# Designing an antibody Fv against SdhE

The target is the bacterial FAD assembly factor SdhE: MNTQAPEHVDDLRRRLMYQSDHRGTKEMDIILGRFARDYVPDFSAEELADYANVLQLNDVDLYNWVTGQATPPANVVTPVLRKLLDHQPFDR

The starting Fv, numbered sequentially along each chain: VH: QVQLVQSGAEVKKPGASVKVSCKAFGYTSGYHPMHWVRQAPGQGLEWVGWIIPFFGTANYAQKFQGRVTMTRDTSISTAYMELSRLRSDDTAVYYCARARPGRPGLDIWGQGTMVTVSS VL: DIQMTQSPSSVSASVGDRVTIACRASESNEHNLNWYQQRPGKAPQLLIYAADNLESGVPSRFSGSGSGTDFTLTINSLQPEDFATYYCQQKEGQTTTFGGGTKLEIK

Backbone model:
Amino acid sequence: MNTQAPEHVDDLRRRLMYQSDHRGTKEMDIILGRFARDYVPDFSAEELADYANVLQLNDVDLYNWVTGQATPPANVVTPVLRKLLDHQPFDR
Amino acid sequence: QVQLVQSGAEVKKPGASVKVSCKAFGYTSGYHPMHWVRQAPGQGLEWVGWIIPFFGTANYAQKFQGRVTMTRDTSISTAYMELSRLRSDDTAVYYCARARPGRPGLDIWGQGTMVTVSS
Amino acid sequence: DIQMTQSPSSVSASVGDRVTIACRASESNEHNLNWYQQRPGKAPQLLIYAADNLESGVPSRFSGSGSGTDFTLTINSLQPEDFATYYCQQKEGQTTTFGGGTKLEIK
């Protein structure tokens, strides 16, 4: 497919999985990579679009929110960001 | 139930070190920091620092920089705070307290560990 | 380096009174101010998070308000079990600071 076509849901899903593993720091690769593996396979198109916007946020902000160093502003919180903040990869 | 259980009381001489443990039950720490907070007798709460057990990264209050070390053993869900070169004004109850994902506030606290530094 | 100033340092009040405790931060924050209750001989307990959100299980007579640098904790209709010391706490980036505490004594 050439670059003129709209991004299909399957291509978007694959791109977001890749972006989640390739943030550029060990901590963010782990945090987002694990979240993506747990959630992104089952995301709807709406959830994929939401997550795409989450991945455009500043990684320092995301790190601080996920680790409890800061609280995200209410206007930034989306359903997918909430899922990320609540993600507990070590709970059983 | 979720709880934090700390090691028992310690009596130390000036110049010694103390290592306090904090074991988590009923949850896995994940990405949340474990905080350490102390309280000298009759005094207020004083933040010492935190550690994120999953990554092992720590941040200390400036007052304690160079004297405190925070570590963990994730295999037994335990965080540690070690304070060196003790002096009498380090006498305090030392608490561990967890941060939680997505919300501010330290919602679960250990029972406290009394550390007494006396000649 | 955020400094937290709590006032008053102590207060005596009667059951049924309305009590207000103030906390002032040296720098503005993003509503990262929390309130704790500490009963004698016990660890602190979270009462209010993010300035005005009641923690689960906290009675509705407790409320928080404020923004920027000025915050208050209010106890409406003071009860005997509210005898305790109250602390505010602020997070700024990776650091945490507690206020000096307010001891509430029941007359």

All structures and binding outcomes here come from computation, and none has been measured.

## Heavy-chain G to D at position 30 and F to L at position 55

Heavy-chain G30, in CDR-H1, grazes target Q88 and F90, while heavy-chain F55, in CDR-H2, rests against target E27 and I31. What do these mutations mean for target engagement?

Far weaker engagement is predicted, so the starting design remains the parent, the best design so far. The candidate cannot be placed reliably on the target. Lost backbone freedom or lost aromatic surface could be responsible.

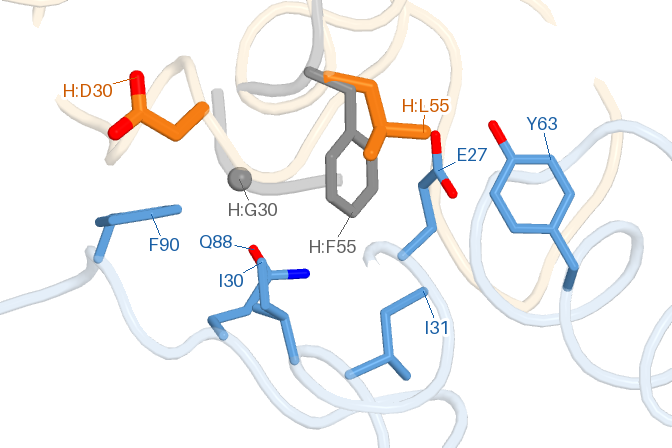
Heavy-chain G to D at position 30 and F to L at position 55 on the parent's pose, with old side chains gray, new ones orange, and target E27, I30, I31, Q88 and F90 blue. Throughout, dashed lines are the polar contacts of just the one model drawn; the text follows the consensus of the predictions, so the two can differ.

## Heavy-chain Y to V at position 31 and T to L at position 57

Heavy-chain Y31, in CDR-H1, lies against target I31, V66 and P89, and heavy-chain T57, in CDR-H2, brushes target Y63. How does binding strength respond?

Predicted strength drops sharply, and the parent stays. No dependable pose emerges. Valine may be too short to span the hydrophobic patch under the ring, though the leucine could also contribute.

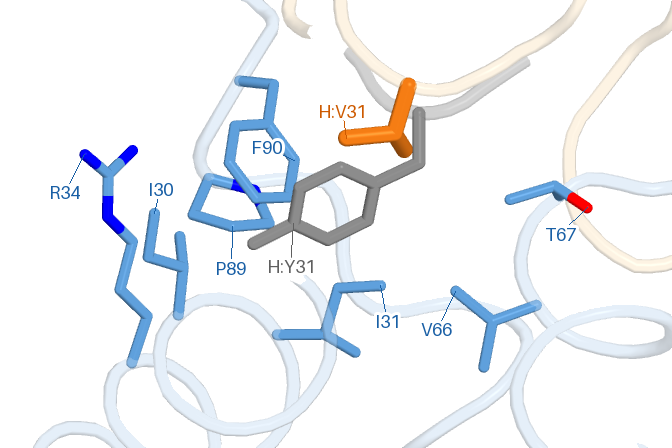
Heavy-chain Y to V at position 31, with target I31, V66 and P89.

## Heavy-chain G to A at position 30, F to V at position 55 and G to S at position 102

Heavy-chain G30 skims target Q88 and F90, heavy-chain F55 meets target E27 and I31, and heavy-chain G102, in CDR-H3, just reaches target R82 and L85. Would this candidate bind better or worse?

Far worse, by prediction, and it is dropped. Its placement is uncertain. As with the first candidate, losing glycine and a ring may matter, but the effects cannot be separated.

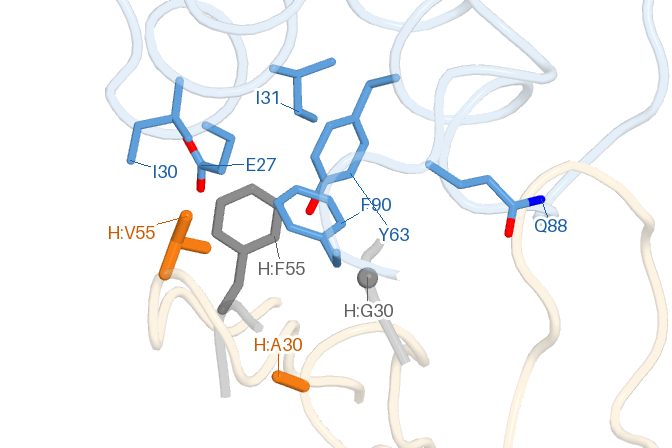
Heavy-chain G to A at position 30 and F to V at position 55, with target E27, I31, Q88 and F90.

## Heavy-chain P to A at position 33

Heavy-chain P33, in CDR-H1, lightly contacts target T67. Is alanine worth having here?

Not for binding: little change is expected, and the parent stays. Heavy-chain A33 and G102 gain backbone hydrogen bonds to target T67 and W65, respectively. Heavy-chain T28 loses its bond to target F90, and heavy-chain F54 trades target R34 and F90 for P89, so gains and losses may cancel.

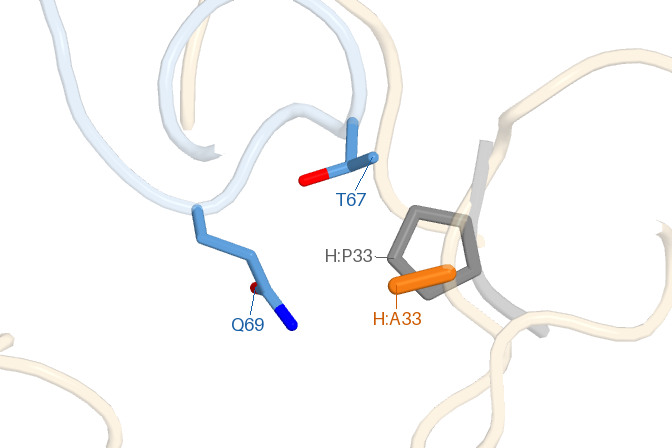
Heavy-chain P to A at position 33, with target T67 and Q69.

## Heavy-chain R to Y at position 100

Heavy-chain R100, in CDR-H3, only grazes target G68. Might tyrosine make this a weaker binder?

The prediction is about equivalent, and the mutation is not kept. Tyrosine makes the same marginal contact, suggesting that neither side chain contributes much.

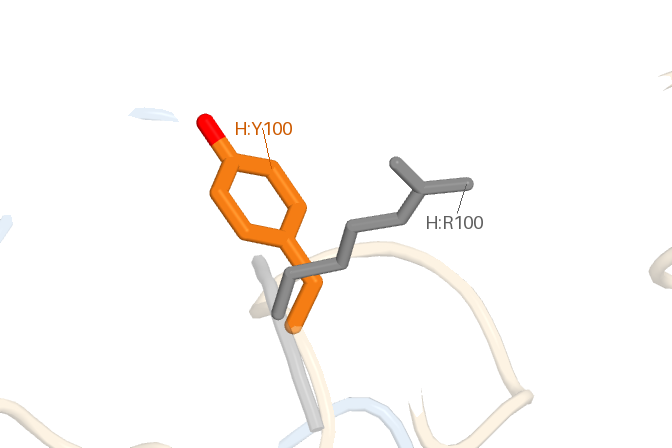
Heavy-chain R to Y at position 100, with no target residue close enough to draw.

## Heavy-chain G to L at position 30, H to N at position 32 and F to V at position 55

Heavy-chain G30 brushes target Q88 and F90, heavy-chain H32 brushes target T67 and Q88, and heavy-chain F55 leans on target E27 and I31. Do these mutations raise, lower or preserve binding?

They lower predicted binding, so the parent stands. The modelled complex is too uncertain to reveal contacts. Positions 30 and 55 again change together, leaving both under suspicion.

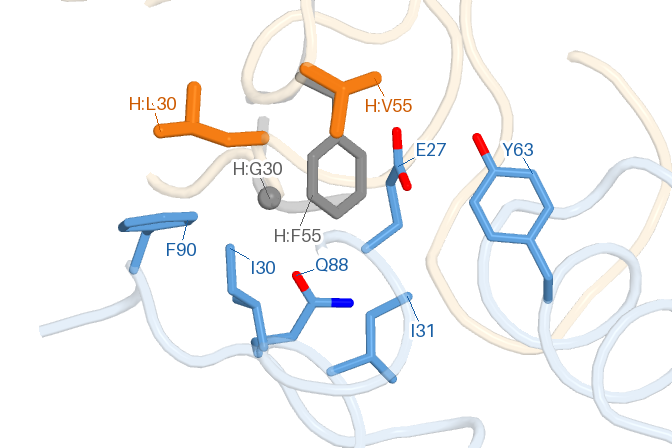
Heavy-chain G to L at position 30 and F to V at position 55 on the parent's pose, with target E27, I31, Q88 and F90.

## Heavy-chain I to D at position 52

Heavy-chain I52, in CDR-H2, sits against target T67. What follows for engagement when it becomes aspartate?

Much weaker engagement is predicted, and isoleucine stays. No trustworthy pose results, but this mutation acts alone. It probably replaces a nonpolar contact with a charge that is costly to remove from water.

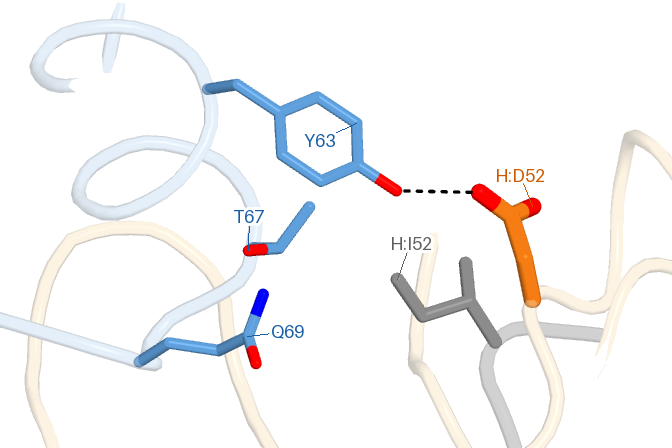
Heavy-chain I to D at position 52, with target Y63, T67 and Q69.

## Heavy-chain H to R at position 32

Heavy-chain H32, in CDR-H1, makes only glancing contact with target T67 and Q88. What is the impact of arginine on binding strength?

Predicted strength increases, and this candidate becomes the parent. Heavy-chain R32 lies along target T67 and G68, probably helped by its longer reach. Elsewhere, heavy-chain T57 gains a hydrogen bond to target E27, while heavy-chain T28 loses its bond to target F90.

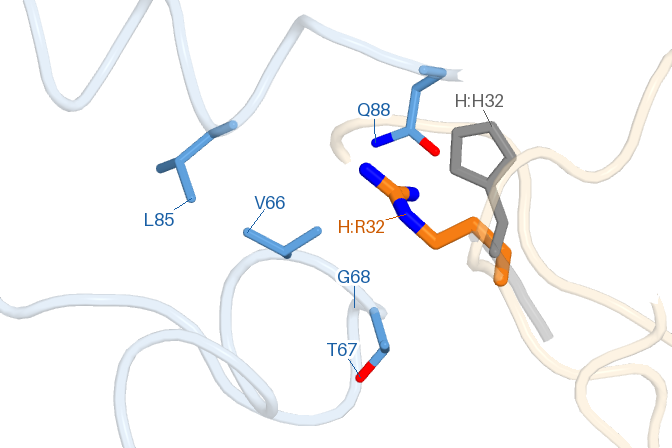
Heavy-chain H to R at position 32, with target T67, G68 and Q88.

## Heavy-chain R to S at position 103 and P to A at position 104, light-chain K to N at position 91

Heavy-chain R103 and P104, in CDR-H3, have no lasting target contact. Light-chain K91, in CDR-L3, rests on target Q69 and hydrogen-bonds to its backbone. Would these mutations make binding worse or better?

Better, as modelled, and all three carry forward. Heavy-chain A104 now meets target Q69, and heavy-chain S103 skims target G68 and T71. Light-chain N91 keeps only the hydrogen bond, while light-chain N32 gains contact with target A70 and a bond to the target T71 backbone. Smaller side chains may let the loops settle closer, though no single mutation can be credited.

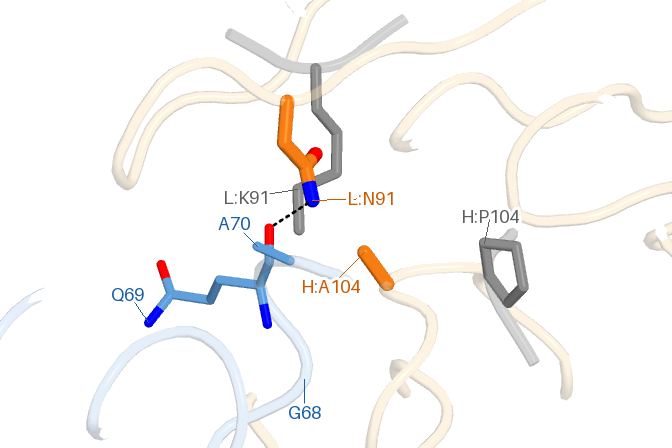
Light-chain K to N at position 91 and heavy-chain P to A at position 104, with target G68, Q69 and A70.

## Heavy-chain I to D at position 52, P to N at position 101 and G to Y at position 102

Heavy-chain I52 presses on target T67, heavy-chain P101 has no consistent target partner, and heavy-chain G102 grazes target T71. Is this combination worth making?

Probably not: binding is predicted to fall steeply, and the parent stays. The new contacts are uncertain. Aspartate at position 52 is damaging alone and could suffice here, so little is learned about the other two mutations.

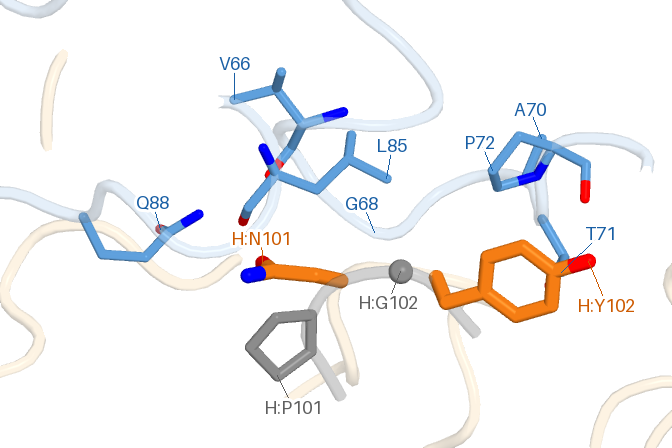
Heavy-chain P to N at position 101 and G to Y at position 102 on the parent's pose, with target G68, A70, T71 and P72.

## Light-chain H to E at position 31

Light-chain H31, in CDR-L1, makes no persistent contact with the target. Might glutamate weaken the binder?

Predicted binding is about the same, and histidine stays. Glutamate also finds no stable partner, which probably explains why the added charge matters so little.

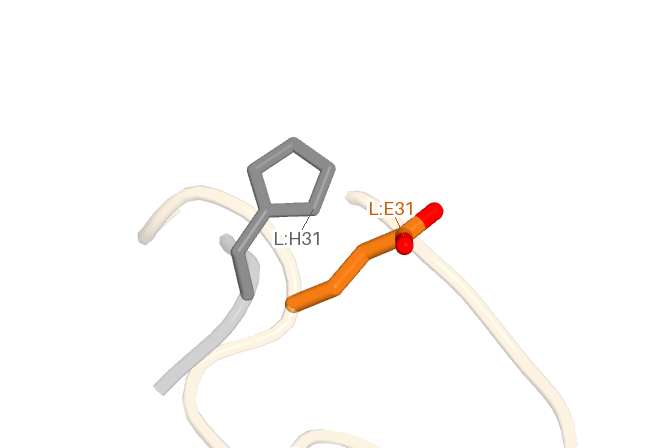
Light-chain H to E at position 31, with no target residue near enough to show.

## Heavy-chain S to N at position 29 and G to L at position 30

In CDR-H1, heavy-chain S29 brushes target Q88, and heavy-chain G30 brushes target Q88 and P89. Is binding raised, lowered or preserved?

Computed binding is greatly lowered, and neither mutation is kept. Heavy-chain N29 hydrogen-bonds to the target H87 backbone, and heavy-chain L30 just reaches target D91. However, heavy-chain Y31 loses contact with target T67 and its backbone bond to target Q88, and heavy-chain T57 loses its bond to target E27. The loop's shape may depend on glycine, although position 30 never changes alone.

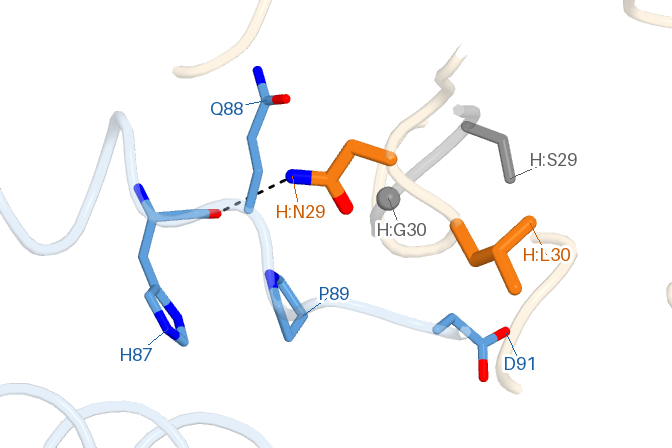
Heavy-chain S to N at position 29 and G to L at position 30, with target H87, Q88, P89 and D91.

## Heavy-chain Y to D at position 31 and F to Y at position 54

Heavy-chain Y31 covers target I31, V66, T67 and P89 and makes a backbone hydrogen bond to target Q88. Heavy-chain F54, in CDR-H2, contacts target I30 and P89. What happens to engagement?

It is expected to be far weaker, so the parent remains. No reliable arrangement is found. Aspartate probably suits this hydrophobic patch poorly, while the effect of the added hydroxyl at position 54 is unresolved.

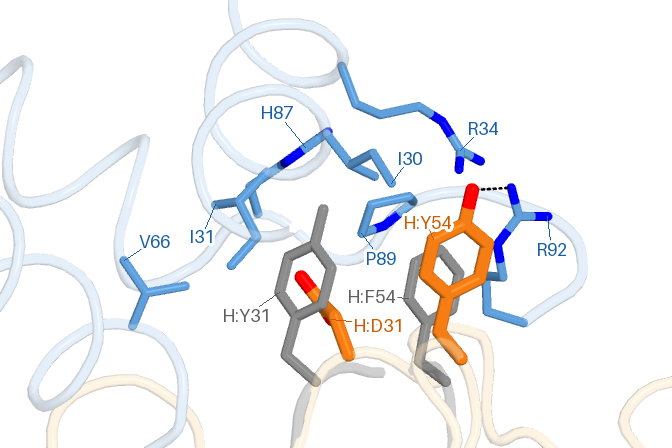
Heavy-chain Y to D at position 31 and F to Y at position 54, with target I30, I31, V66 and P89.

## Heavy-chain W to G at position 50

Heavy-chain W50, in CDR-H2, lies against target Q69 and hydrogen-bonds to it. How does glycine affect binding strength?

Modelled strength decreases, and tryptophan stays. Glycine keeps no regular contact with the target, so the decline likely reflects losing both the indole surface and its hydrogen bond.

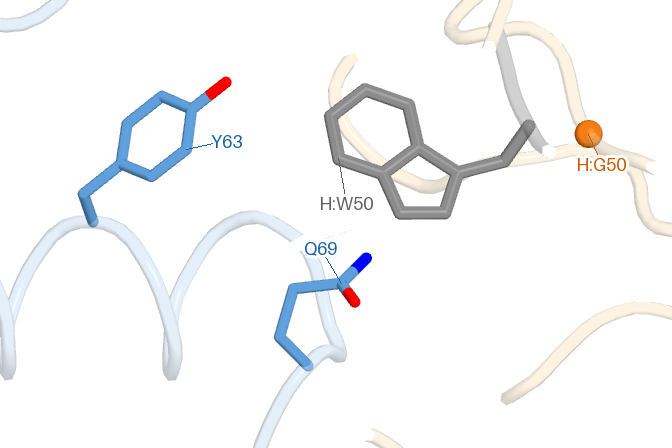
Heavy-chain W to G at position 50, with target Y63 and Q69.

## Heavy-chain P to V at position 33, light-chain T to F at position 96

Heavy-chain P33 skims target T67 and Q69, while light-chain T96, in CDR-L3, has no sustained target contact. Would this pair bind better or worse?

Better, by prediction, and both mutations join the parent. Heavy-chain V33 forms a backbone-to-backbone hydrogen bond with target T67, and both new side chains meet target Q69. Heavy-chain A104 adds contact with target A70 and a backbone bond to target T71. Replacing proline frees a backbone NH, but alanine bonds to target T67 without a predicted gain, so the added packing may matter more.

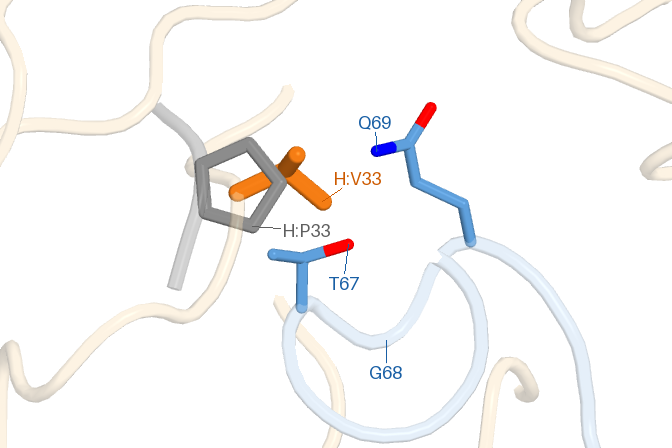
Heavy-chain P to V at position 33, with target T67, G68 and Q69.

## Heavy-chain Y to F at position 31, light-chain N to E at position 32 and Q to G at position 94

Heavy-chain Y31 covers target I31, V66 and P89, with a backbone bond to target Q88. Light-chain N32 hydrogen-bonds to the target T71 backbone, and light-chain Q94, in CDR-L3, grazes target Y63, N64 and Q69. Are these mutations worthwhile?

Probably, yes: a gain in binding is predicted, and all three are kept. Heavy-chain F31 adds target I30 but loses the backbone bond, while heavy-chain Y27 now meets target Q88. Light-chain E32 keeps its hydrogen bond and adds target A70, and light-chain G94 only brushes target Q69. A ring without a hydroxyl may suit the hydrophobic patch better, though the light-chain mutations could equally contribute.

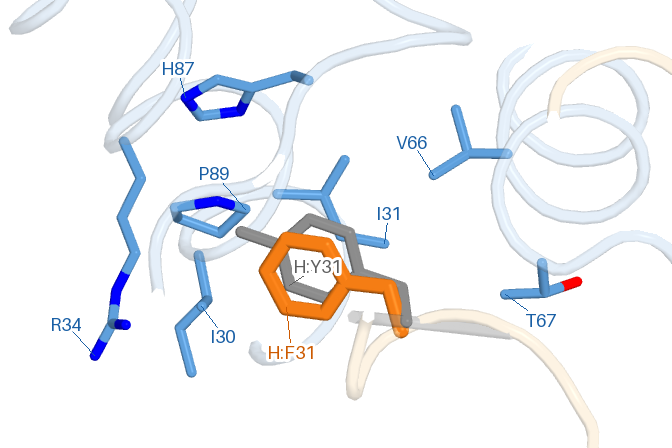
Heavy-chain Y to F at position 31, with target I30, I31, V66 and P89.

## What SdhE wants from a binder

The best design overall, predicted to bind far better than the start, is: VH: QVQLVQSGAEVKKPGASVKVSCKAFGYTSGFRVMHWVRQAPGQGLEWVGWIIPFFGTANYAQKFQGRVTMTRDTSISTAYMELSRLRSDDTAVYYCARARPGSAGLDIWGQGTMVTVSS VL: DIQMTQSPSSVSASVGDRVTIACRASESNEHELNWYQQRPGKAPQLLIYAADNLESGVPSRFSGSGSGTDFTLTINSLQPEDFATYYCQQNEGGTFTFGGGTKLEIK

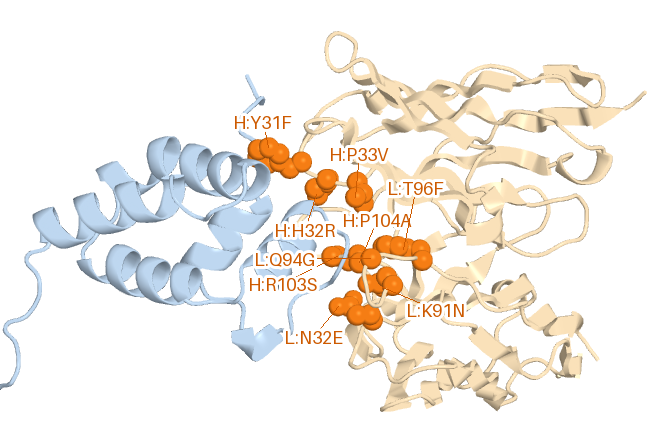
The final complex, with the target pale blue, the binder pale orange and side chains that differ from the start as orange spheres.

The predictions favor aromatic rings at heavy-chain positions 31, 54 and 55, all phenylalanine in this design, over the hydrophobic surface of target I30, I31, V66, P89 and F90.

They also favor a close fit along target T67 to T71. Target T67 takes the long heavy-chain R32, the nonpolar heavy-chain I52 and a backbone bond from heavy-chain V33. Target Q69 takes the rings of heavy-chain W50 and light-chain F96, plus a hydrogen bond from light-chain N91. The small heavy-chain A104 and the polar light-chain E32 engage target A70 and T71. Of these choices, only heavy-chain R32, W50 and I52 are supported by single mutations.

The predictions argue against aspartate at heavy-chain position 52 and glycine at heavy-chain position 50. Less certainly, because those mutations come in groups, they disfavor replacing heavy-chain G30 or removing the rings at heavy-chain positions 31 and 55.